Biochemist: The target is a peptidase inhibitor I78 family protein from Sphingomonadales, possibly one domain of it: MRMAIVGLMMLGLSACAGAGSEGPATPPATAEGPCRNDGLDGFTGQKASAEVGAALLKASGAKTLRWGGPGMAMTMDFRPDRLTVSYDDAMVITSARCG

The starting minibinder is: QPSAKAMRKMRMMISLRSDFKDYADQLEEIAKIKSKSKREAMLEIFMATLKIYIDRQKEEVKKDKDLQRLLKMLSEEMARKIKKVQ

Predicted starting complex, target first:
Amino acid sequence: MRMAIVGLMMLGLSACAGAGSEGPATPPATAEGPCRNDGLDGFTGQKASAEVGAALLKASGAKTLRWGGPGMAMTMDFRPDRLTVSYDDAMVITSARCG
Amino acid sequence: QPSAKAMRKMRMMISLRSDFKDYADQLEEIAKIKSKSKREAMLEIFMATLKIYIDRQKEEVKKDKDLQRLLKMLSEEMARKIKKVQ
């Protein structure tokens, strides 16, 4: 069935199309890319706090951290030096990703 | 919570700097939160994060008196909270 093929191809197409056209080189990052996603999963479920925020910056290598609490609007831009950390009404971190 | 005067000054100083756009946006979104306790908790995390960001720019802070004033305000507000825990 042609619909199943289209569904599977969406993953590959997204990677191809989204990466190449609107993203000119960001300002020169550090040689290693300052923000890295590796090893951040363990912070999900922790309390949003000053201490955890500092640990997130250290673990990610990000230059800056943007908090996204419930009900807060955030821009959709990409920043390679920024870690964006979301938390819920219980002040619990729900995601932490570079961008 | 910082005094209303301190909040106005902090907001003003942040909004004048284009490199602080994320922080200005966060502060405006926090100000819309109706629950006082949620707003205070969010503001605490915000101030601590902004202070870390400024502290990591040591050479820029040495040359920029507005950053020095902002850093001093943030440090004073965070110190007030520590003393209340006694």
């Amino acid at each position: 069935m042609r619909m199943a093929i289209v569904g599977l191809m969406m993953l590959g197409l997204s990677a191809c199309a989204g990466a190449g056209s609107e993203g000119p080189a960001t300002p020169p990052a550090t040689a290693e890319g300052p923000c890295r996603n590796d090893g951040l999963d363990g912070f999900t479920g922790q309390k949003a706090s000053a201490e955890v925020g500092a640990a997130l910056l250290k673990a990610s290598g990000a230059k800056t951290l943007r908090w996204g609490g419930p009900g807060m609007a955030m821009t959709m831009d990409f920043r390679p030096d920024r870690l964006t950390v979301s938390y819920d009404d219980a002040m619990v971190i729900t995601s932490a990703r570079c961008g | 919570q910082p005094s209303a005067k301190a909040m106005r000054k902090m907001r003003m100083m942040i909004s004048l700097r284009s490199d602080f756009k994320d922080y200005a946006d966060q502060l405006e979104e926090i100000a819309k939160i109706k629950s006082k306790s949620k707003r205070e908790a969010m503001l605490e995390i915000f101030m601590a994060t902004l202070k870390i960001y400024i502290d990591r720019q040591k050479e820029e802070v040495k040359k920029d008196k507005d950053l020095q004033r902002l850093l001093k305000m943030l440090s004073e507000e965070m110190a007030r909270k520590i003393k209340k825990v006694q």

Structural biologist: All structures and binding effects here are computed, and would need experiments to confirm them.

Biochemist: Does a binder with aspartate 22 to glutamate, aspartate 25 to glutamate and glutamate 29 to aspartate outperform the starting design?

Structural biologist: No, it is predicted to underperform. All three lie in the binder's first helix. Glu22 keeps the salt bridges to the target's Arg79 and Arg82 and adds Arg66, while Glu25 finds no lasting partner. The shorter Asp29 loses the hydrogen bond to the target's Ala73 backbone, and the binder's Tyr23 and Gln26 also lose hydrogen bonds, perhaps outweighing the gain.

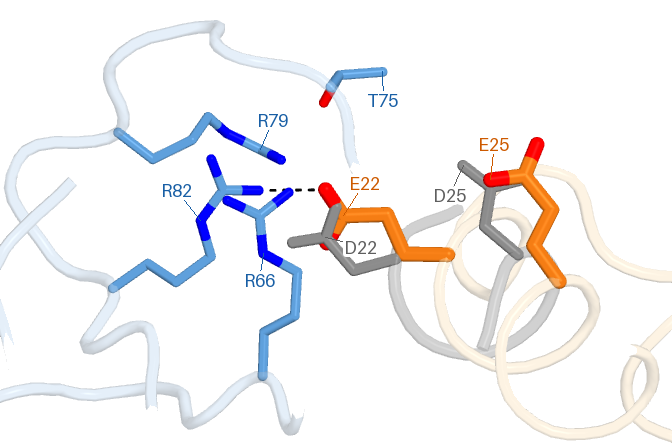
Aspartate 22 to glutamate and aspartate 25 to glutamate near Arg66, Thr75, Arg79 and Arg82, with old side chains gray, new ones orange and target residues blue. Throughout, dashed lines are the polar contacts of just the one model drawn; the text follows the consensus of the predictions, so the two can differ.

Biochemist: Would aspartate 22 to isoleucine, glutamine 26 to alanine and lysine 38 to leucine mature affinity?

Structural biologist: No, predicted affinity erodes sharply, and the mutant cannot be placed reliably. These hydrophobic replacements cannot form Asp22's salt bridges, Gln26's hydrogen bond to the target's Trp67 backbone, or Lys38's salt bridge to the target's Asp89. Any of those losses could matter.

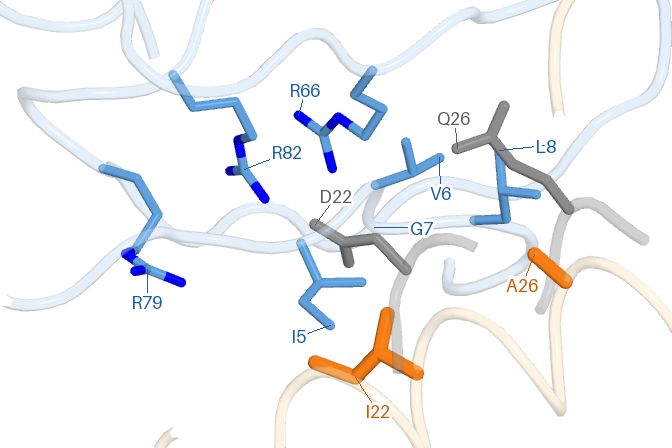
Aspartate 22 to isoleucine and glutamine 26 to alanine, with target residues including Arg66, Arg79 and Arg82.

Biochemist: Is the alanine 48 to valine mutant worse at binding?

Structural biologist: No, the predictions are comparable. Either residue, in the binder's second helix, rests against the target's Ala50. The extra bulk seems tolerated but finds no new partner, so we keep the starting design.

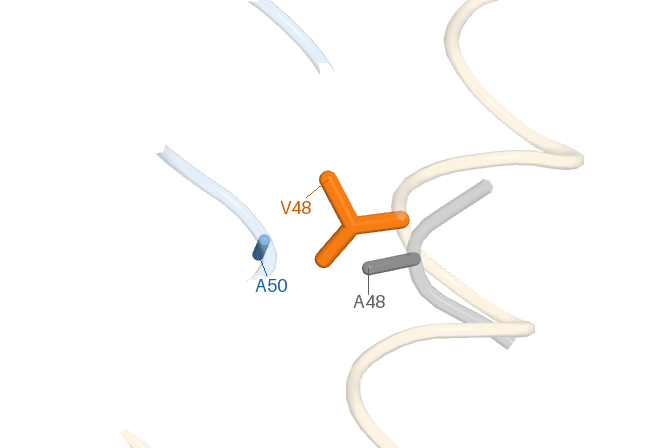
Alanine 48 to valine beside the target's Ala50.

Biochemist: If aspartate 22 to tyrosine were the only difference, would binding stay the same?

Structural biologist: No, it is predicted to increase, making this the best design so far. Tyr22 gives up the salt bridges but lies against the target's Arg79 and hydrogen-bonds to its Asp77. Nearby, the binder's Ser15 and Asp19 engage the target's Lys63, and Ser18 bonds to Arg79. This broader polar network probably repays the lost charge pairing.

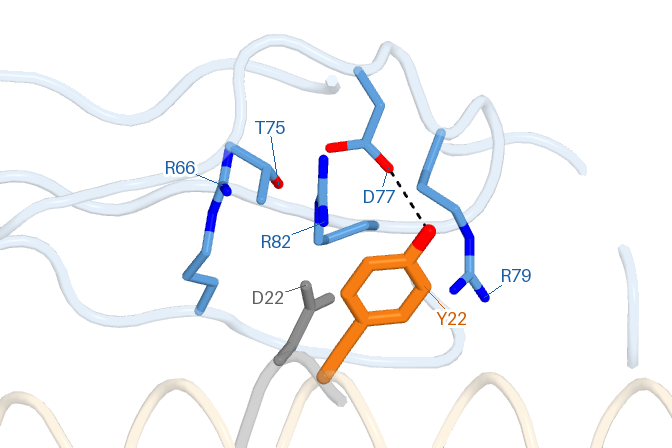
Aspartate 22 to tyrosine near the target's Asp77, Arg79 and Arg82.

Biochemist: On that background, is arginine 56 to methionine beneficial?

Structural biologist: No, it is strongly detrimental in the prediction. Arg56, in the second helix, hydrogen-bonds to the backbone of the target's Ala62, whereas methionine only grazes that loop. The mutation removes both the bond and a positive charge, and either might contribute.

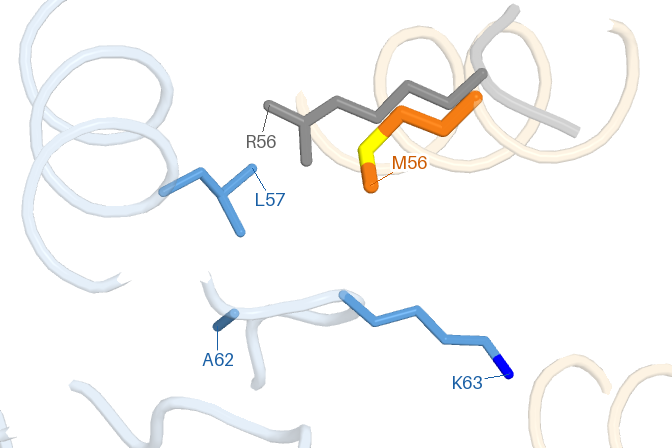
Arginine 56 to methionine near the target's Leu57, Ala62 and Lys63.

Biochemist: Does combining glutamate 29 to aspartate, isoleucine 45 to threonine, arginine 56 to glutamate and glutamate 60 to asparagine outperform the best design so far?

Structural biologist: No, it is predicted to fall far short, and the binder shifts position. The bonds to the target's Ala73 and Ala62 disappear. The smaller, polar Thr45 still meets the target's Ser49 and Trp67 but loses its Ala48. Position 60 has no stable contact either way, and no mutation can be blamed alone.

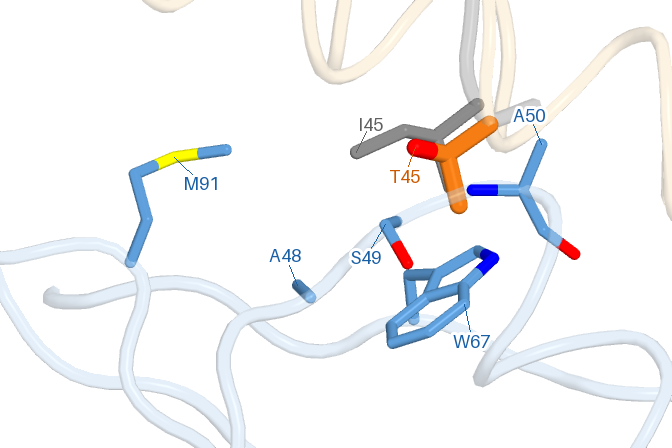
Isoleucine 45 to threonine among the target's Ala48, Ser49, Trp67 and Met91.

Biochemist: Would glutamine 26 to asparagine, tyrosine 53 to phenylalanine and arginine 56 to lysine count as affinity maturation?

Structural biologist: Yes, predicted affinity improves, and all three are carried forward. Asn26 loses the backbone bond to the target's Leu65 but keeps the one to Trp67, and now nestles against that residue. Phe53 covers the target's Lys63 and Thr64 as tyrosine did, while Tyr22 gains a bond to Arg79. Lys56 has no lasting contact, so the Ala62 bond is dispensable here, and positive charge may matter more.

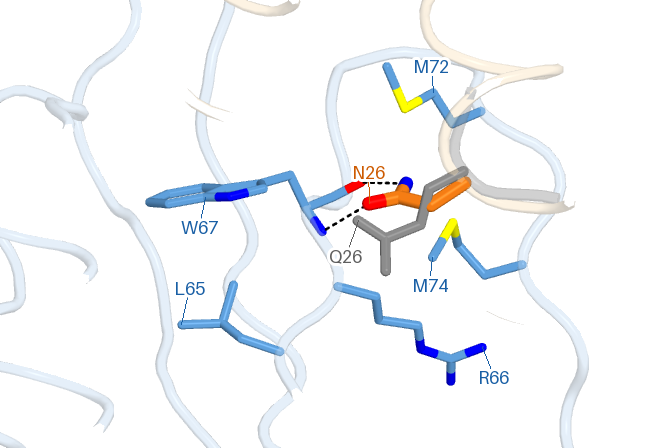
Glutamine 26 to asparagine beside the target's Leu65, Arg66 and Trp67.

Biochemist: Is a mutant with tyrosine 23 to histidine, methionine 42 to phenylalanine, isoleucine 45 to valine and isoleucine 52 to threonine worse?

Structural biologist: Yes, far worse by prediction, with no trustworthy placement. Beforehand, Tyr23 bonds to the target's Leu65 backbone, Met42 and Ile45 share its Trp67, and Ile52 meets its Ala54 and Leu57. Reshaping so much of this largely hydrophobic face may spoil the fit.

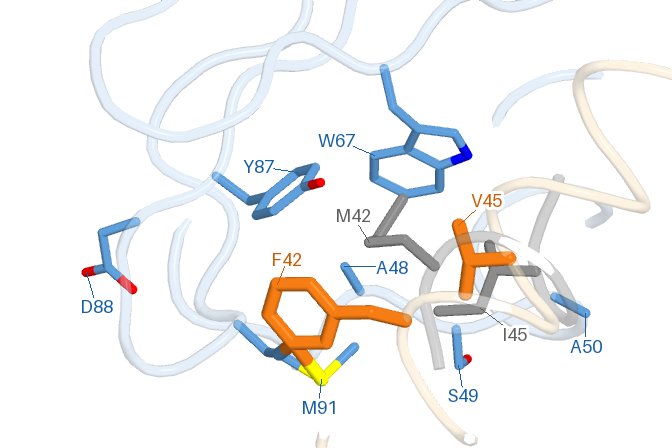
Isoleucine 45 to valine and methionine 42 to phenylalanine, with the target's Trp67, Tyr87 and Met91.

Biochemist: Would binding stay the same with asparagine 26 to glutamate, glutamate 29 to methionine, isoleucine 45 to leucine and phenylalanine 53 to tyrosine?

Structural biologist: No, predicted binding drops steeply, and the docking is again uncertain. Methionine cannot replace Glu29's bond to the target's Ala73, while Glu26 and Leu45 alter both helices' contacts with its Trp67. Tyr53 featured in earlier best designs, so it seems a less likely cause.

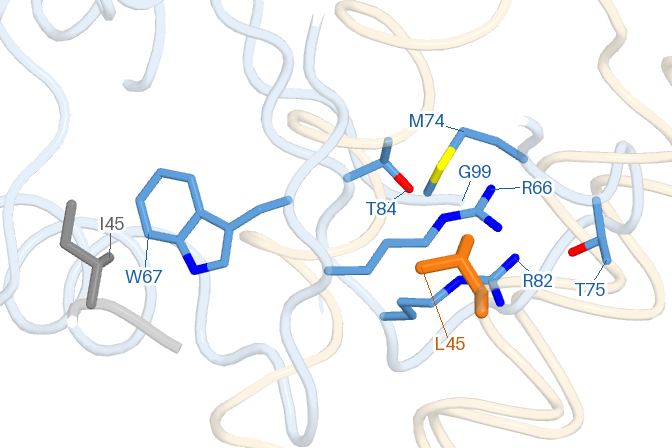
Isoleucine 45 to leucine, with the mutant overlaid on the earlier design's pose and target residues including Arg66 and Trp67.

Biochemist: Can methionine 42 to arginine be regarded as beneficial?

Structural biologist: No, it is predicted to be very detrimental. Met42 sits against the target's Trp67, Tyr87 and Met91. Arginine gains a salt bridge to the target's Asp89 but leaves Trp67. The binder shifts, and its Ser15, Ser18 and Asp19 lose polar links. The new charge pair apparently cannot replace a hydrophobic fit.

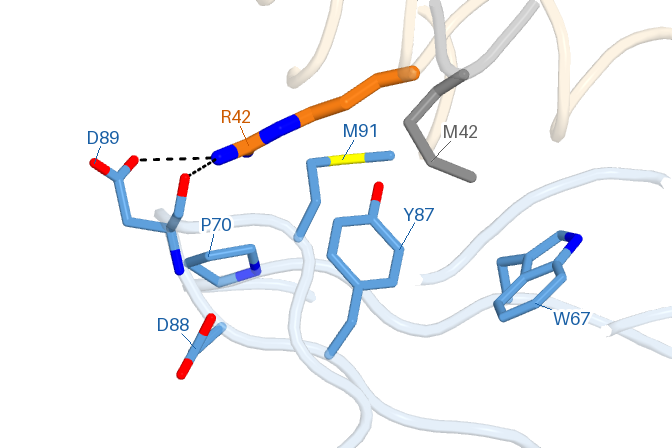
Methionine 42 to arginine near the target's Trp67, Tyr87, Asp89 and Met91.

Biochemist: Does aspartate 19 to glutamate, with lysine 38 to arginine, methionine 42 to arginine and glutamine 57 to methionine, outperform the best design so far?

Structural biologist: No, it underperforms badly in the prediction. Arg42 again trades the target's Trp67 for Asp89, and the binder moves. Arg38 loses the backbone bond to Asp89, Glu19 swaps the target's Lys63 for Arg82, and Met57 finds no partner. These additions fail to rescue Arg42.

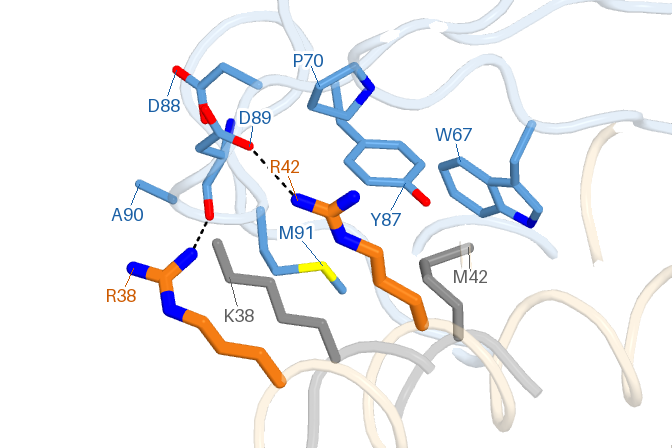
Methionine 42 to arginine and lysine 38 to arginine near the target's Tyr87, Asp89 and Met91.

Biochemist: Would tyrosine 23 to tryptophan, glutamate 29 to aspartate and alanine 48 to glycine mature affinity?

Structural biologist: No, modelled affinity erodes substantially. Trp23 loses the bond to the target's Leu65, Asp29 again misses its Ala73, and Gly48 scarcely reaches its Ala50. Glycine may also destabilize the helix, though these effects cannot be separated.

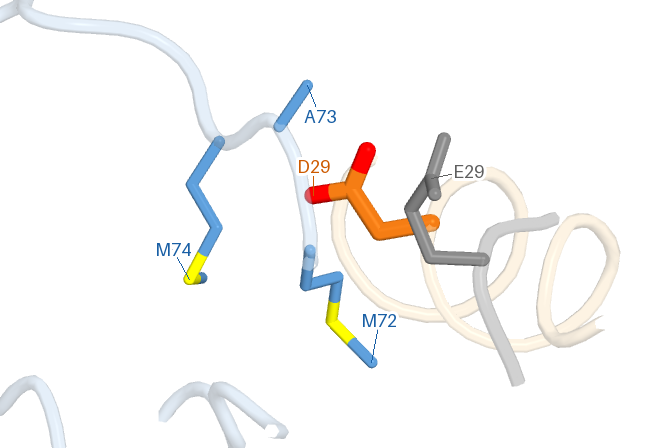
Glutamate 29 to aspartate beside the target's Met72, Ala73 and Met74.

Biochemist: Is methionine 42 to asparagine worse at binding?

Structural biologist: Yes, the prediction is much worse. Asn42 hydrogen-bonds to the target's Tyr87 but loses its Trp67 and Met91. As with arginine, a new polar bond comes at the expense of Trp67, suggesting that this patch prefers methionine's flexible, nonpolar chain.

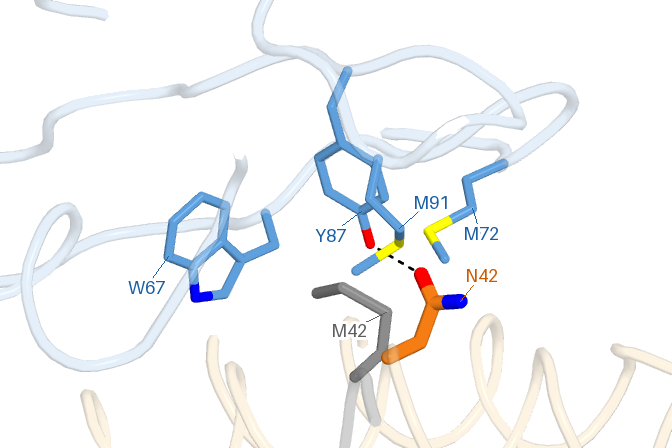
Methionine 42 to asparagine among the target's Trp67, Tyr87 and Met91.

Biochemist: Would binding be unchanged by serine 18 to isoleucine, glutamate 29 to leucine, alanine 48 to leucine and phenylalanine 53 to alanine?

Structural biologist: No, it is expected to decrease greatly. Ile18 and Leu29 cannot hydrogen-bond to the target's Arg79 and Ala73. Ala53 largely uncovers its Lys63 and Thr64, while Leu48 still reaches only Ala50. The losses plausibly add up.

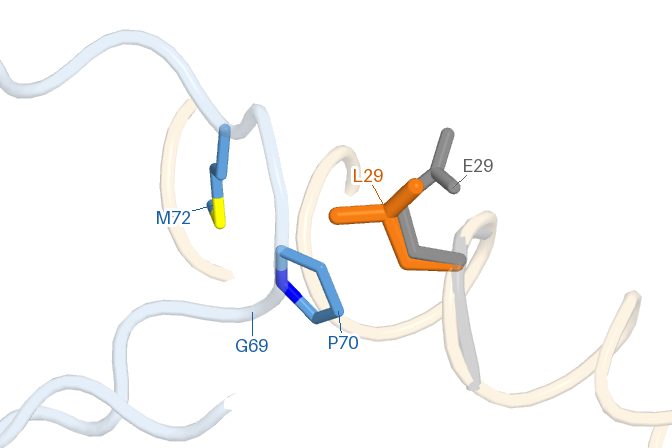
Glutamate 29 to leucine near the target's Gly69, Pro70 and Met72, with the old binder overlaid on the new pose.

Biochemist: Is it beneficial to combine aspartate 19 to serine, tyrosine 22 to aspartate, tyrosine 23 to leucine and glutamate 28 to lysine?

Structural biologist: Yes, it is predicted to help, and this becomes the best design so far. Asp22 regains the salt bridges to the target's Arg79 and Arg82, and the binder's Thr49 settles against the target's Gly53 and Leu57. Ser19 gives up salt bridges but removes a negative charge near the target's Asp81, possibly easing repulsion. Leu23 makes only glancing contact, and Lys28 nothing lasting. Since tyrosine beat aspartate earlier, the preference at 22 may depend on its neighbours.

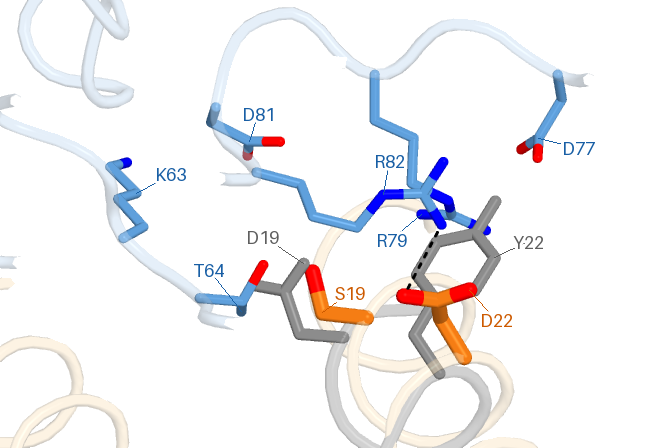
Tyrosine 22 to aspartate and aspartate 19 to serine near the target's Arg79, Asp81 and Arg82.

Biochemist: Does adding serine 19 to glutamine, leucine 23 to tyrosine and glutamate 60 to proline outperform that design?

Structural biologist: No, predicted performance is on par, so these are not kept. Gln19 bonds to the target's Asp81 and Tyr23 to its Leu65 backbone, while position 60 stays out of contact. However, the binder's Thr49 and Phe53 lose packing, perhaps cancelling the gains.

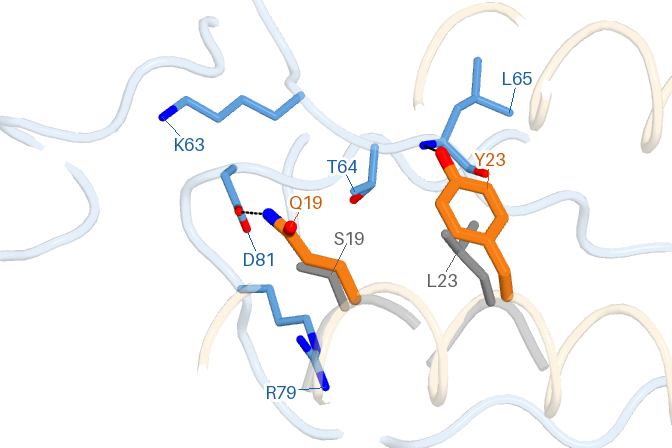
Serine 19 to glutamine and leucine 23 to tyrosine near the target's Thr64, Leu65 and Asp81.

Biochemist: Would glutamate 29 to glutamine, lysine 38 to asparagine and phenylalanine 46 to leucine mature affinity?

Structural biologist: No, predicted affinity declines. Gln29 touches the target's Met72 and Met74 but loses the Ala73 bond, possibly because a carboxylate accepts it better. Asn38 preserves lysine's contacts, Leu46 loses a faint touch on the target's Trp67, and the binder's Ala41 leaves the target's Met91.

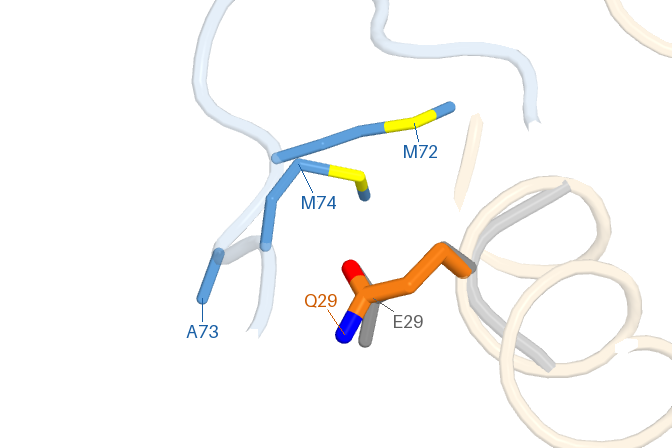
Glutamate 29 to glutamine beside the target's Met72, Ala73 and Met74.

Biochemist: Which design is best overall, and what does this target want?

Structural biologist: The best carries Ser19, Leu23, Asn26, Lys28, Phe53 and Lys56, with Asp22 restored. It is predicted to bind far better than the start, with a confidently modelled interface: QPSAKAMRKMRMMISLRSSFKDLADNLKEIAKIKSKSKREAMLEIFMATLKIFIDKQKEEVKKDKDLQRLLKMLSEEMARKIKKVQ

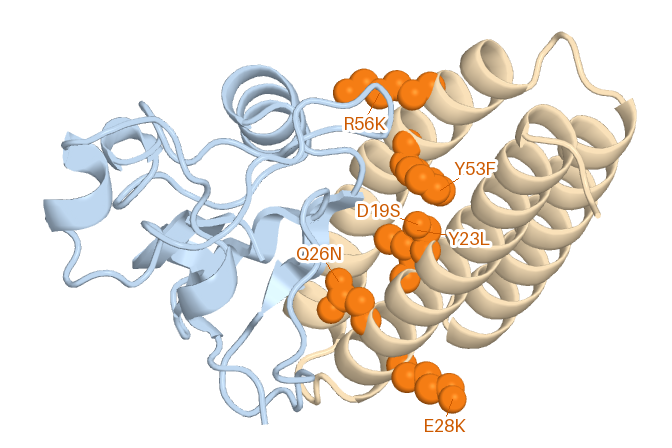
The final complex, with the target pale blue, the binder pale orange and side chains differing from the start as orange spheres.

Structural biologist: On the binder's second helix, the predictions favor hydrophobic packing: Met42 against the target's Trp67, Tyr87 and Met91, Ile45 against Trp67, Ile52 against Ala54 and Leu57, and an aromatic ring at 53 over Lys63 and Thr64. Position 48 accepts alanine or valine, Lys38 bonds to the target's Asp89, and 56 seems to prefer a positive charge.

On the first helix, they favor polar partners: Ser18 and aspartate or tyrosine at 22 by the target's Arg79, Asn26 for its Trp67 backbone, and Glu29 for its Ala73 backbone. Every mutant replacing Glu29 fares worse, though always alongside other mutations.

The clearest changes to avoid are arginine or asparagine at 42 and methionine at 56. The predictions also discourage removing several polar contacts at once, or buying a salt bridge at the cost of packing on the target's Trp67.